# Substitutions in a nanobody against an Escherichia coli SIR2 family deacylase

The target was a SIR2 family NAD-dependent protein deacylase from Escherichia coli.

Target sequence: MSEYVELAYAAATSRLCLFTGTGFSKAVSNGEAPTWKELLKKVCSKVHNAKQLEDTLFPDDKPPALSLEEAAQILSLKLNIEGKSIYDEIVDIISPIQLGEDISNIKDFFQKRTFRVITTNYDKLAEYLTGDEEVQSITPGLPIPKYPSKVKIYHVHGSIDSPQNMIVTSEDYFRFINSDTYFSRKLSTMLHENTVAILGYSLSDTNLKAIINDGDAANLLI

Starting nanobody, numbered sequentially along the chain: AVQLQASGGGFVQPGGSLRLSCAASGFPVIVFPMGWFRQAPGKEREFVSAIDAFDDKTYYADSVKGRFTISRDNSKNTVYLQMNSLRAEDTATYYCAASLRDSARSPSEVDYWGQGTQVTVSS

All structures and binding effects here were computed rather than measured, so experiments might show something different.

## Step 1: Phe32Tyr

Phe32, in the binder's first complementarity-determining region (CDR1), lay against target Leu77 and Lys78. When tyrosine was introduced there, predicted binding weakened, and the starting design was kept.

The variant could not be placed confidently on the target. Tyrosine adds only a hydroxyl, which may have been costly to bury against leucine and the hydrocarbon stem of lysine.

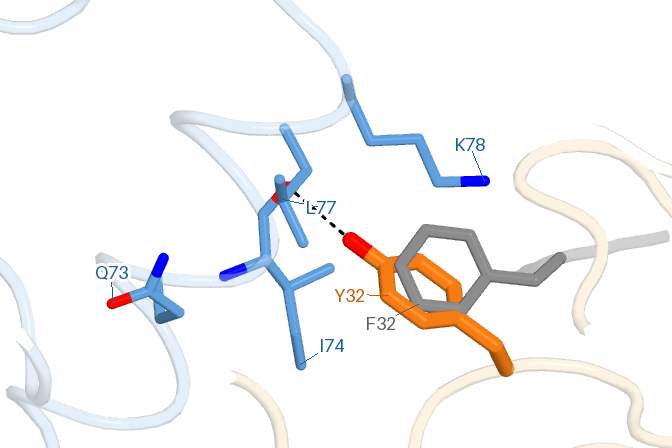
Phe32Tyr, with the old side chain in gray, the new one in orange, and target Gln73, Ile74, Leu77 and Lys78 in blue. Throughout, dashed lines are the polar contacts of just the one model drawn; the discussion ignores those that don't recur across predictions.

## Step 2: Phe32Tyr/Arg101Ile

The same tyrosine was paired with isoleucine in place of CDR3 Arg101, which grazed target Ile81. Placed in the starting design, the pair shifted predicted binding unfavorably and was dropped.

No reliable binding geometry emerged. A hydrophobic residue near target Ile81 evidently did not rescue the tyrosine, although its own effect was not isolated.

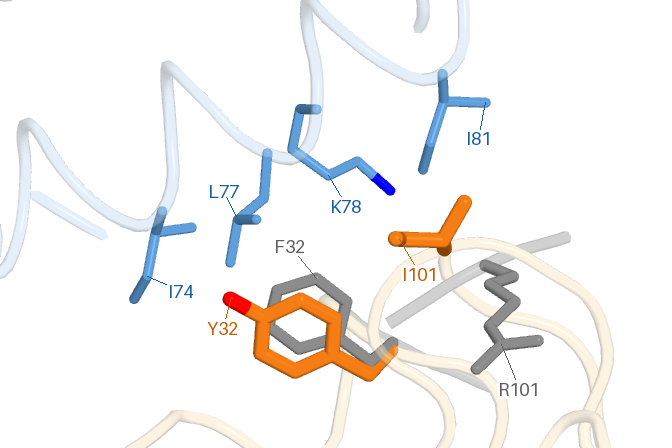
Phe32Tyr/Arg101Ile overlaid on the earlier design's pose, with target Ile74, Leu77, Lys78 and Ile81.

## Step 3: Asp55Glu/Leu100Ile

In the binder, CDR2 Asp55 had no steady target contact, while CDR3 Leu100 rested on target Leu77. The Asp55Glu/Leu100Ile variant had higher predicted affinity and became the best design so far.

Glu55 still made no lasting contact, and Ile100 still met target Leu77, so the contacts did not explain the gain. Isoleucine branches closer to the backbone and may have steadied the loop, but neither substitution could be credited alone.

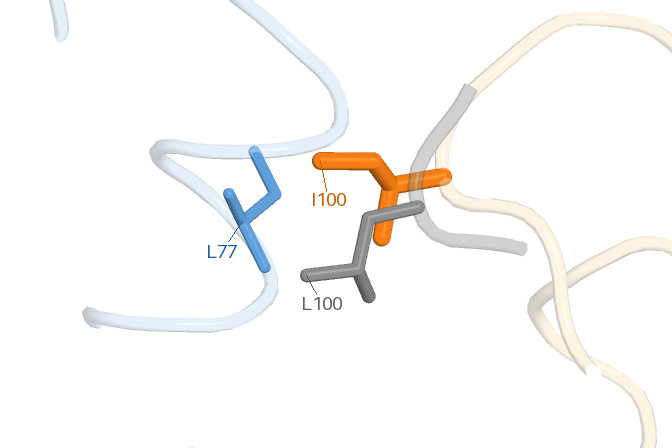
Leu100Ile beside target Leu77.

## Step 4: Ala53Arg

Ala53 in CDR2 only brushed target Lys78. Introducing arginine gave a large decline in predicted binding, so alanine stayed.

The modelled complex was too uncertain to assign contacts. A long, positive side chain probably crowded this spot or was repelled by the target lysine.

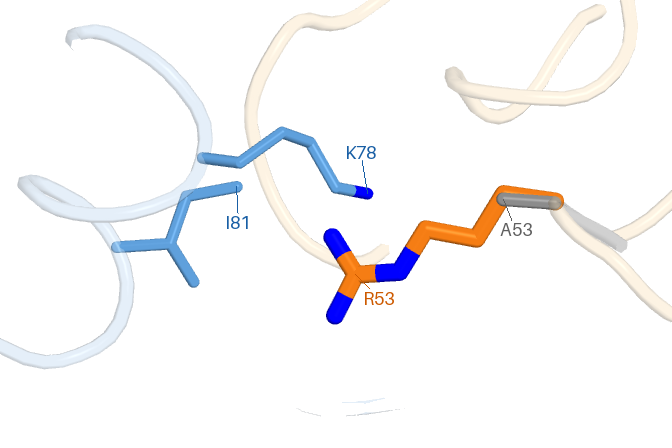
Ala53Arg overlaid on the earlier design's pose, with target Lys78 and Ile81.

## Step 5: Phe54Tyr

The ring of CDR2 Phe54 sat against target Asn49, Gln52 and Leu53. When Phe54Tyr was applied, predicted binding went down, and the substitution was discarded.

The variant lacked a dependable pose. The two target amides might seem good partners for a hydroxyl, but hydrogen bonds require suitable distances and angles, which this site may not have offered.

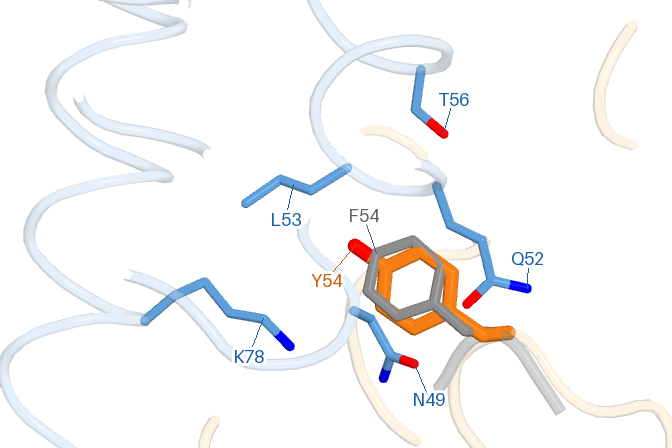
Phe54Tyr among target Asn49, Gln52, Leu53, Thr56 and Lys78.

## Step 6: Phe32Leu

Leucine replaced the binder's Phe32, the ring touching target Leu77 and Lys78. Once it was introduced, predicted binding weakened greatly, and phenylalanine was retained.

The new contacts could not be established. Leucine is hydrophobic but smaller and not flat. Together with the tyrosine result, this suggested a preference for an aromatic ring without a polar group.

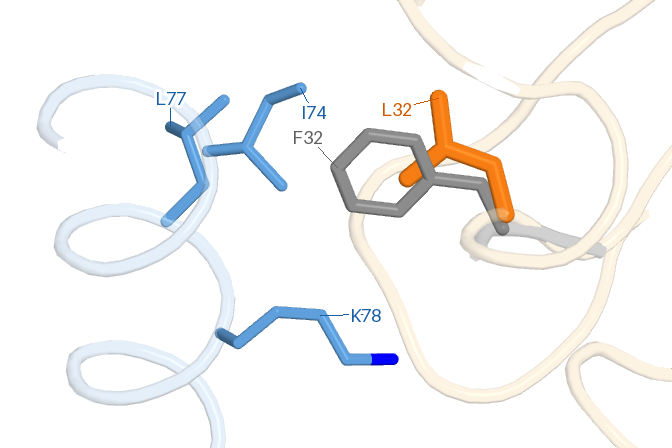
Phe32Leu overlaid on the earlier design's pose, with target Ile74, Leu77 and Lys78.

## Step 7: Pro28Thr

Pro28 in CDR1 nestled against target Thr56 and Leu66. Threonine, placed there in the best design so far, shifted predicted binding sharply for the worse and was not kept.

No convincing arrangement of the complex was found. Proline both restricts the backbone and presents a compact nonpolar ring, and losing either property could have mattered.

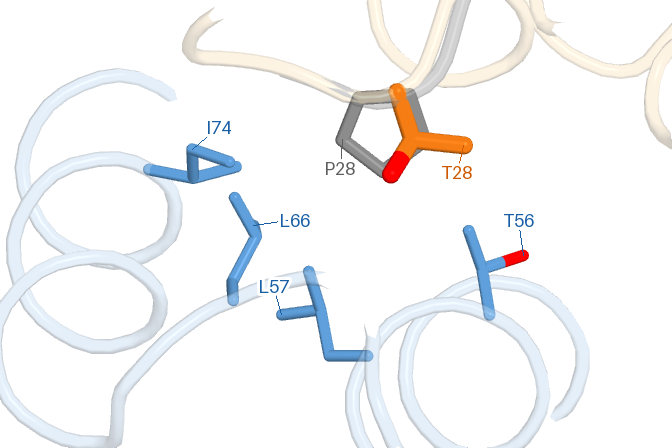
Pro28Thr overlaid on the earlier design's pose, with target Thr56, Leu57, Leu66 and Ile74.

## Step 8: Val31Asp

Val31 in CDR1 touched target Thr56 and formed a backbone hydrogen bond with target Lys78. The Val31Asp variant had far lower predicted affinity than the best design so far and was set aside.

Its position on the target was uncertain. Although aspartate can pair with lysine, valine's bond came from the main chain. The new carboxylate probably faced a largely nonpolar surface, where shedding water would be costly.

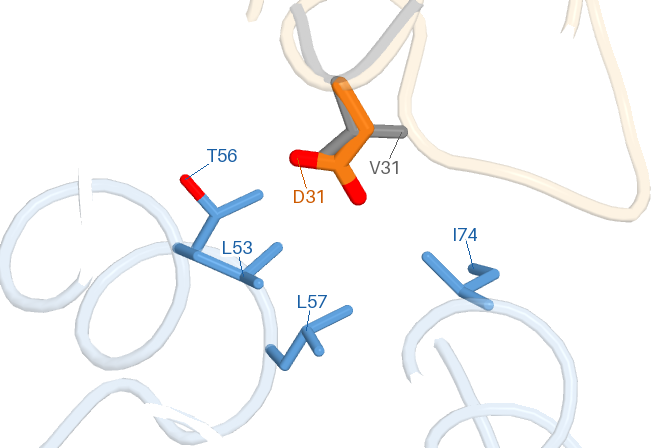
Val31Asp overlaid on the earlier design's pose, with target Leu53, Thr56, Leu57 and Ile74.

## Step 9: Ile30Gln

Ile30 in CDR1 also leaned on target Thr56. Introducing glutamine gave an improvement in predicted binding, and it joined Asp55Glu/Leu100Ile in the best design so far.

Gln30 kept the same partner and showed no new hydrogen bond, leaving the cause unclear. If this position was partly exposed, glutamine may have preserved the packing while offering its amide to water.

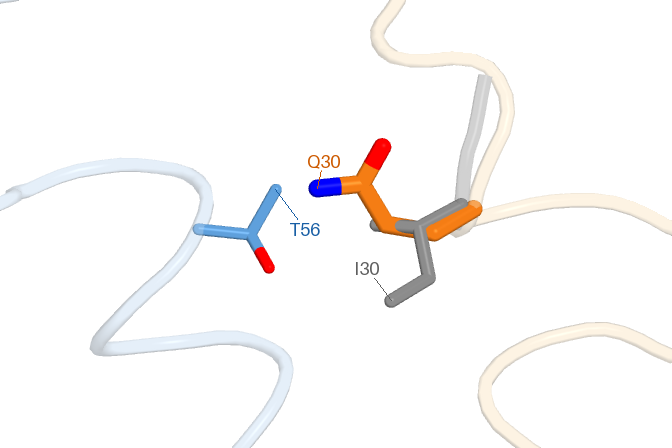
Ile30Gln beside target Thr56.

## Step 10: Val31Asp/Arg101Val

Binder Val31 now contacted target Thr56 and Ile74 and kept its backbone bond to Lys78, while binder Arg101 skimmed target Ile81. When Val31Asp/Arg101Val was applied, predicted binding fell steeply, and neither substitution was carried forward.

The variant had no trustworthy pose. Aspartate alone had already been very damaging and could account for this result, so little could be learned about Val101.

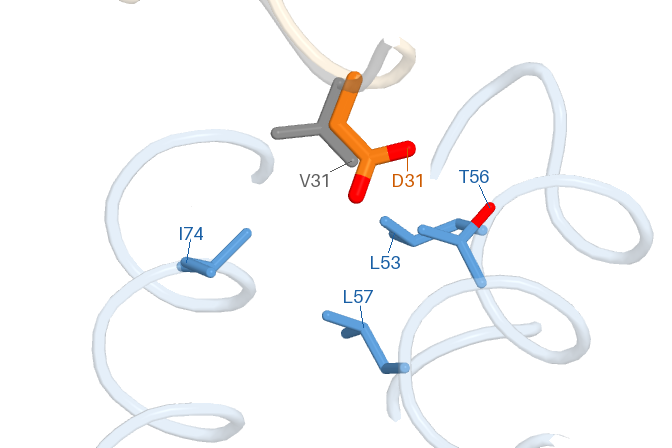
Val31Asp overlaid on the earlier design's pose, with target Leu53, Thr56, Leu57 and Ile74.

## Step 11: Phe54Tyr

In the binder carrying Gln30, Phe54 still met target Asn49, Gln52 and Leu53. When tyrosine was introduced into this background, predicted binding weakened greatly, so Phe54 remained.

Again the contacts could not be resolved. A loss in two backgrounds strengthened the inference that the site accommodated the extra hydroxyl poorly.

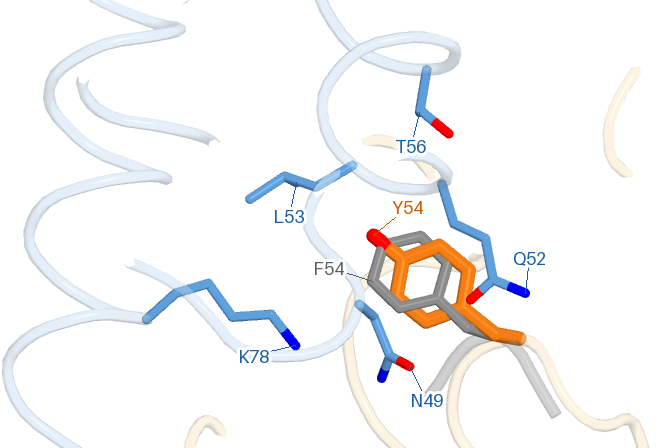
Phe54Tyr with target Asn49, Gln52, Leu53, Thr56 and Lys78.

## Step 12: Pro28Leu/Ile100Leu

This pair replaced binder Pro28, which touched target Thr56 and Leu66, and restored leucine at binder position 100, beside target Leu77. Placed in the best design so far, it shifted predicted binding very unfavorably and was dropped.

The complex could not be modelled with confidence. The pair removed the proline ring and undid part of step 3, so either change might have contributed.

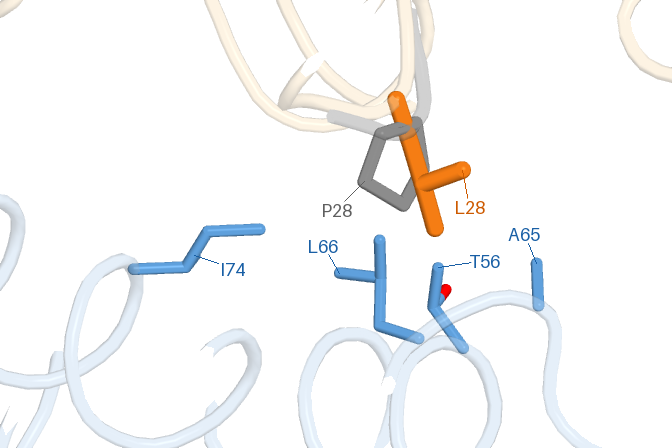
Pro28Leu near target Thr56, Ala65, Leu66 and Ile74.

## Step 13: Phe54Gln

Glutamine replaced the binder's Phe54 ring against target Asn49, Gln52 and Leu53. This variant had much lower predicted affinity than the best design so far and was discarded.

No clear binding mode emerged. A flexible amide probably could not replace the ring's broad packing surface. Both replacements tried here added polarity, suggesting that the contact was mainly nonpolar despite the neighboring target amides.

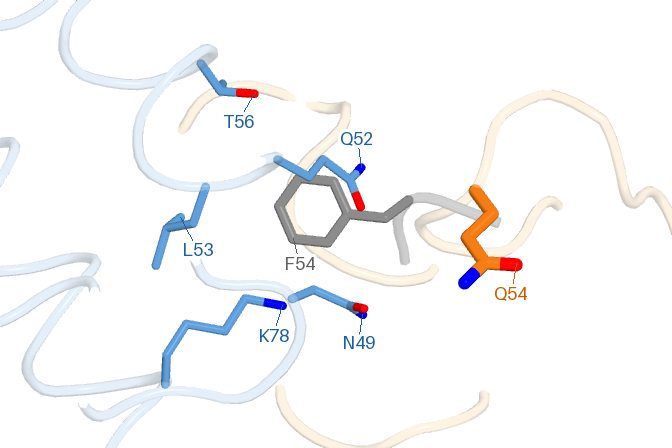
Phe54Gln among target Asn49, Gln52, Leu53, Thr56 and Lys78.

## Step 14: Pro28Ile

Binder Pro28, against target Thr56 and Leu66, was changed on its own to isoleucine. Introducing it gave a large decline in predicted binding, and proline stayed.

The new side chain's partners were uncertain. Because isoleucine is also nonpolar, hydrophobicity alone seemed insufficient, pointing to proline's shape or its restraint of the backbone.

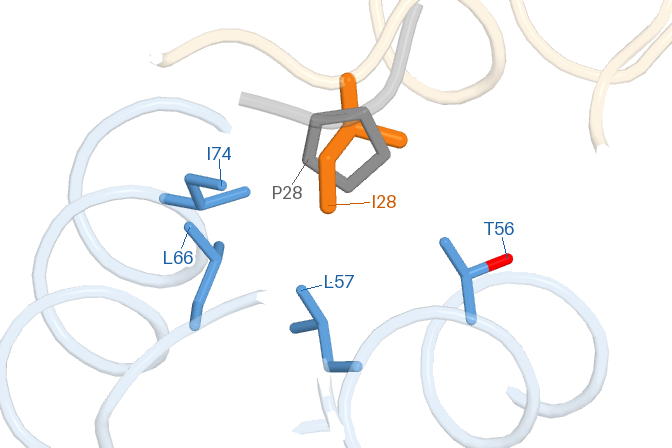
Pro28Ile near target Thr56, Leu57, Leu66 and Ile74.

## Step 15: Pro28Thr

Threonine again replaced binder Pro28 at its contact with target Thr56 and Leu66, this time with Gln30 in the same loop. When it was applied, predicted binding went far down, and the best design so far was unchanged.

The pose was again unreliable. Every variant lacking this proline, whether polar or nonpolar there, had fared badly, consistent with a role in shaping CDR1.

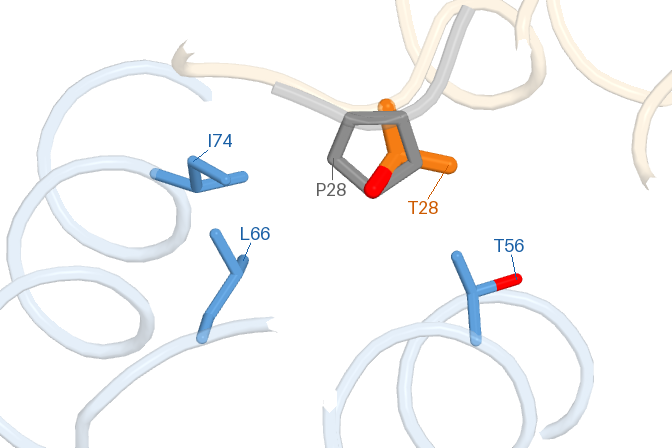
Pro28Thr overlaid on the earlier design's pose, with target Thr56, Leu66 and Ile74.

## Step 16: Pro33Gly

Pro33 in CDR1 made no steady contact with the target. When glycine was introduced, predicted binding improved, and the substitution was kept.

Gly33 had no lasting contact either, but the interface changed elsewhere. Binder Ile100 gained packing against target Lys78 and Ile81 and a backbone hydrogen bond to Lys78, while binder Phe32 lost its contact with target Leu77. Removing the rigid ring may have given the loops room or freedom to settle differently.

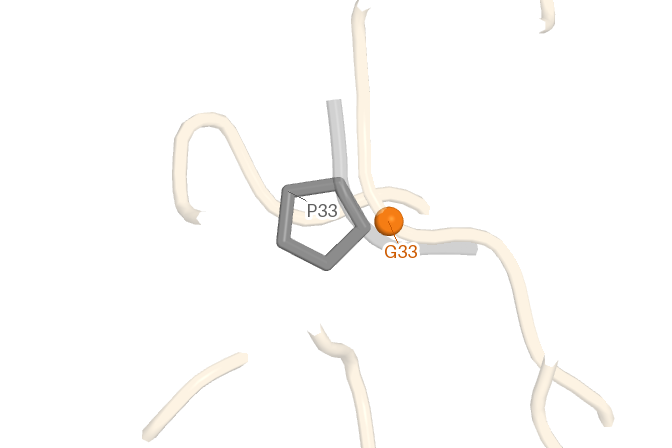
Pro33Gly, with no target residue close enough to be drawn.

## The resulting design

The best design overall carried Ile30Gln/Pro33Gly/Asp55Glu/Leu100Ile. Its predicted binding was far better than that of the start, and its interface was modelled with moderate confidence.

Final sequence: AVQLQASGGGFVQPGGSLRLSCAASGFPVQVFGMGWFRQAPGKEREFVSAIDAFEDKTYYADSVKGRFTISRDNSKNTVYLQMNSLRAEDTATYYCAASIRDSARSPSEVDYWGQGTQVTVSS

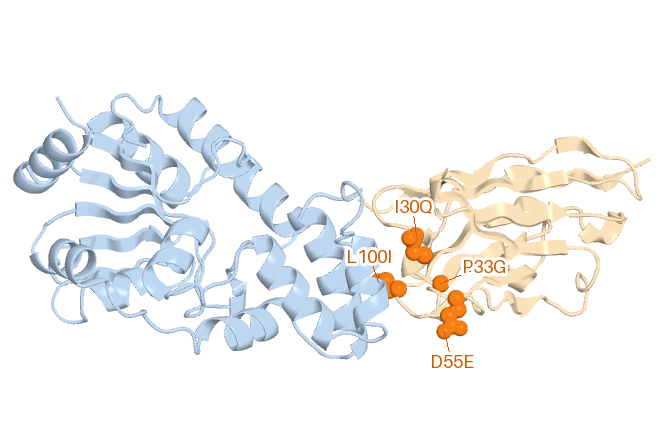
The whole final complex, with the target in pale blue, the binder in pale orange and the side chains that differ from the start as orange spheres.

## What the predictions favored

On this largely helical site, the predictions favored a binder with proline at 28 against target Thr56 and Leu66, and a small nonpolar valine at 31 against target Leu53 and Thr56. They favored phenylalanine at 32, against target Lys78, and at 54, against target Asn49, Gln52 and Leu53.

In CDR3, hydrophobic Ile100 covered target Leu77, Lys78 and Ile81. That lysine was central, forming hydrogen bonds with the binder backbone at both 31 and 100. Binder Arg101 lay against target Ile81, and binder Asp102 hydrogen-bonded to target His48, although neither was varied alone.

The predictions argued against replacing binder Pro28, placing aspartate at 31 or arginine at 53, and hydroxylating or removing either phenylalanine ring. They favored keeping that core and adjusting around it, with polar glutamine at 30, flexible glycine at 33, and the conservative pair Glu55 and Ile100.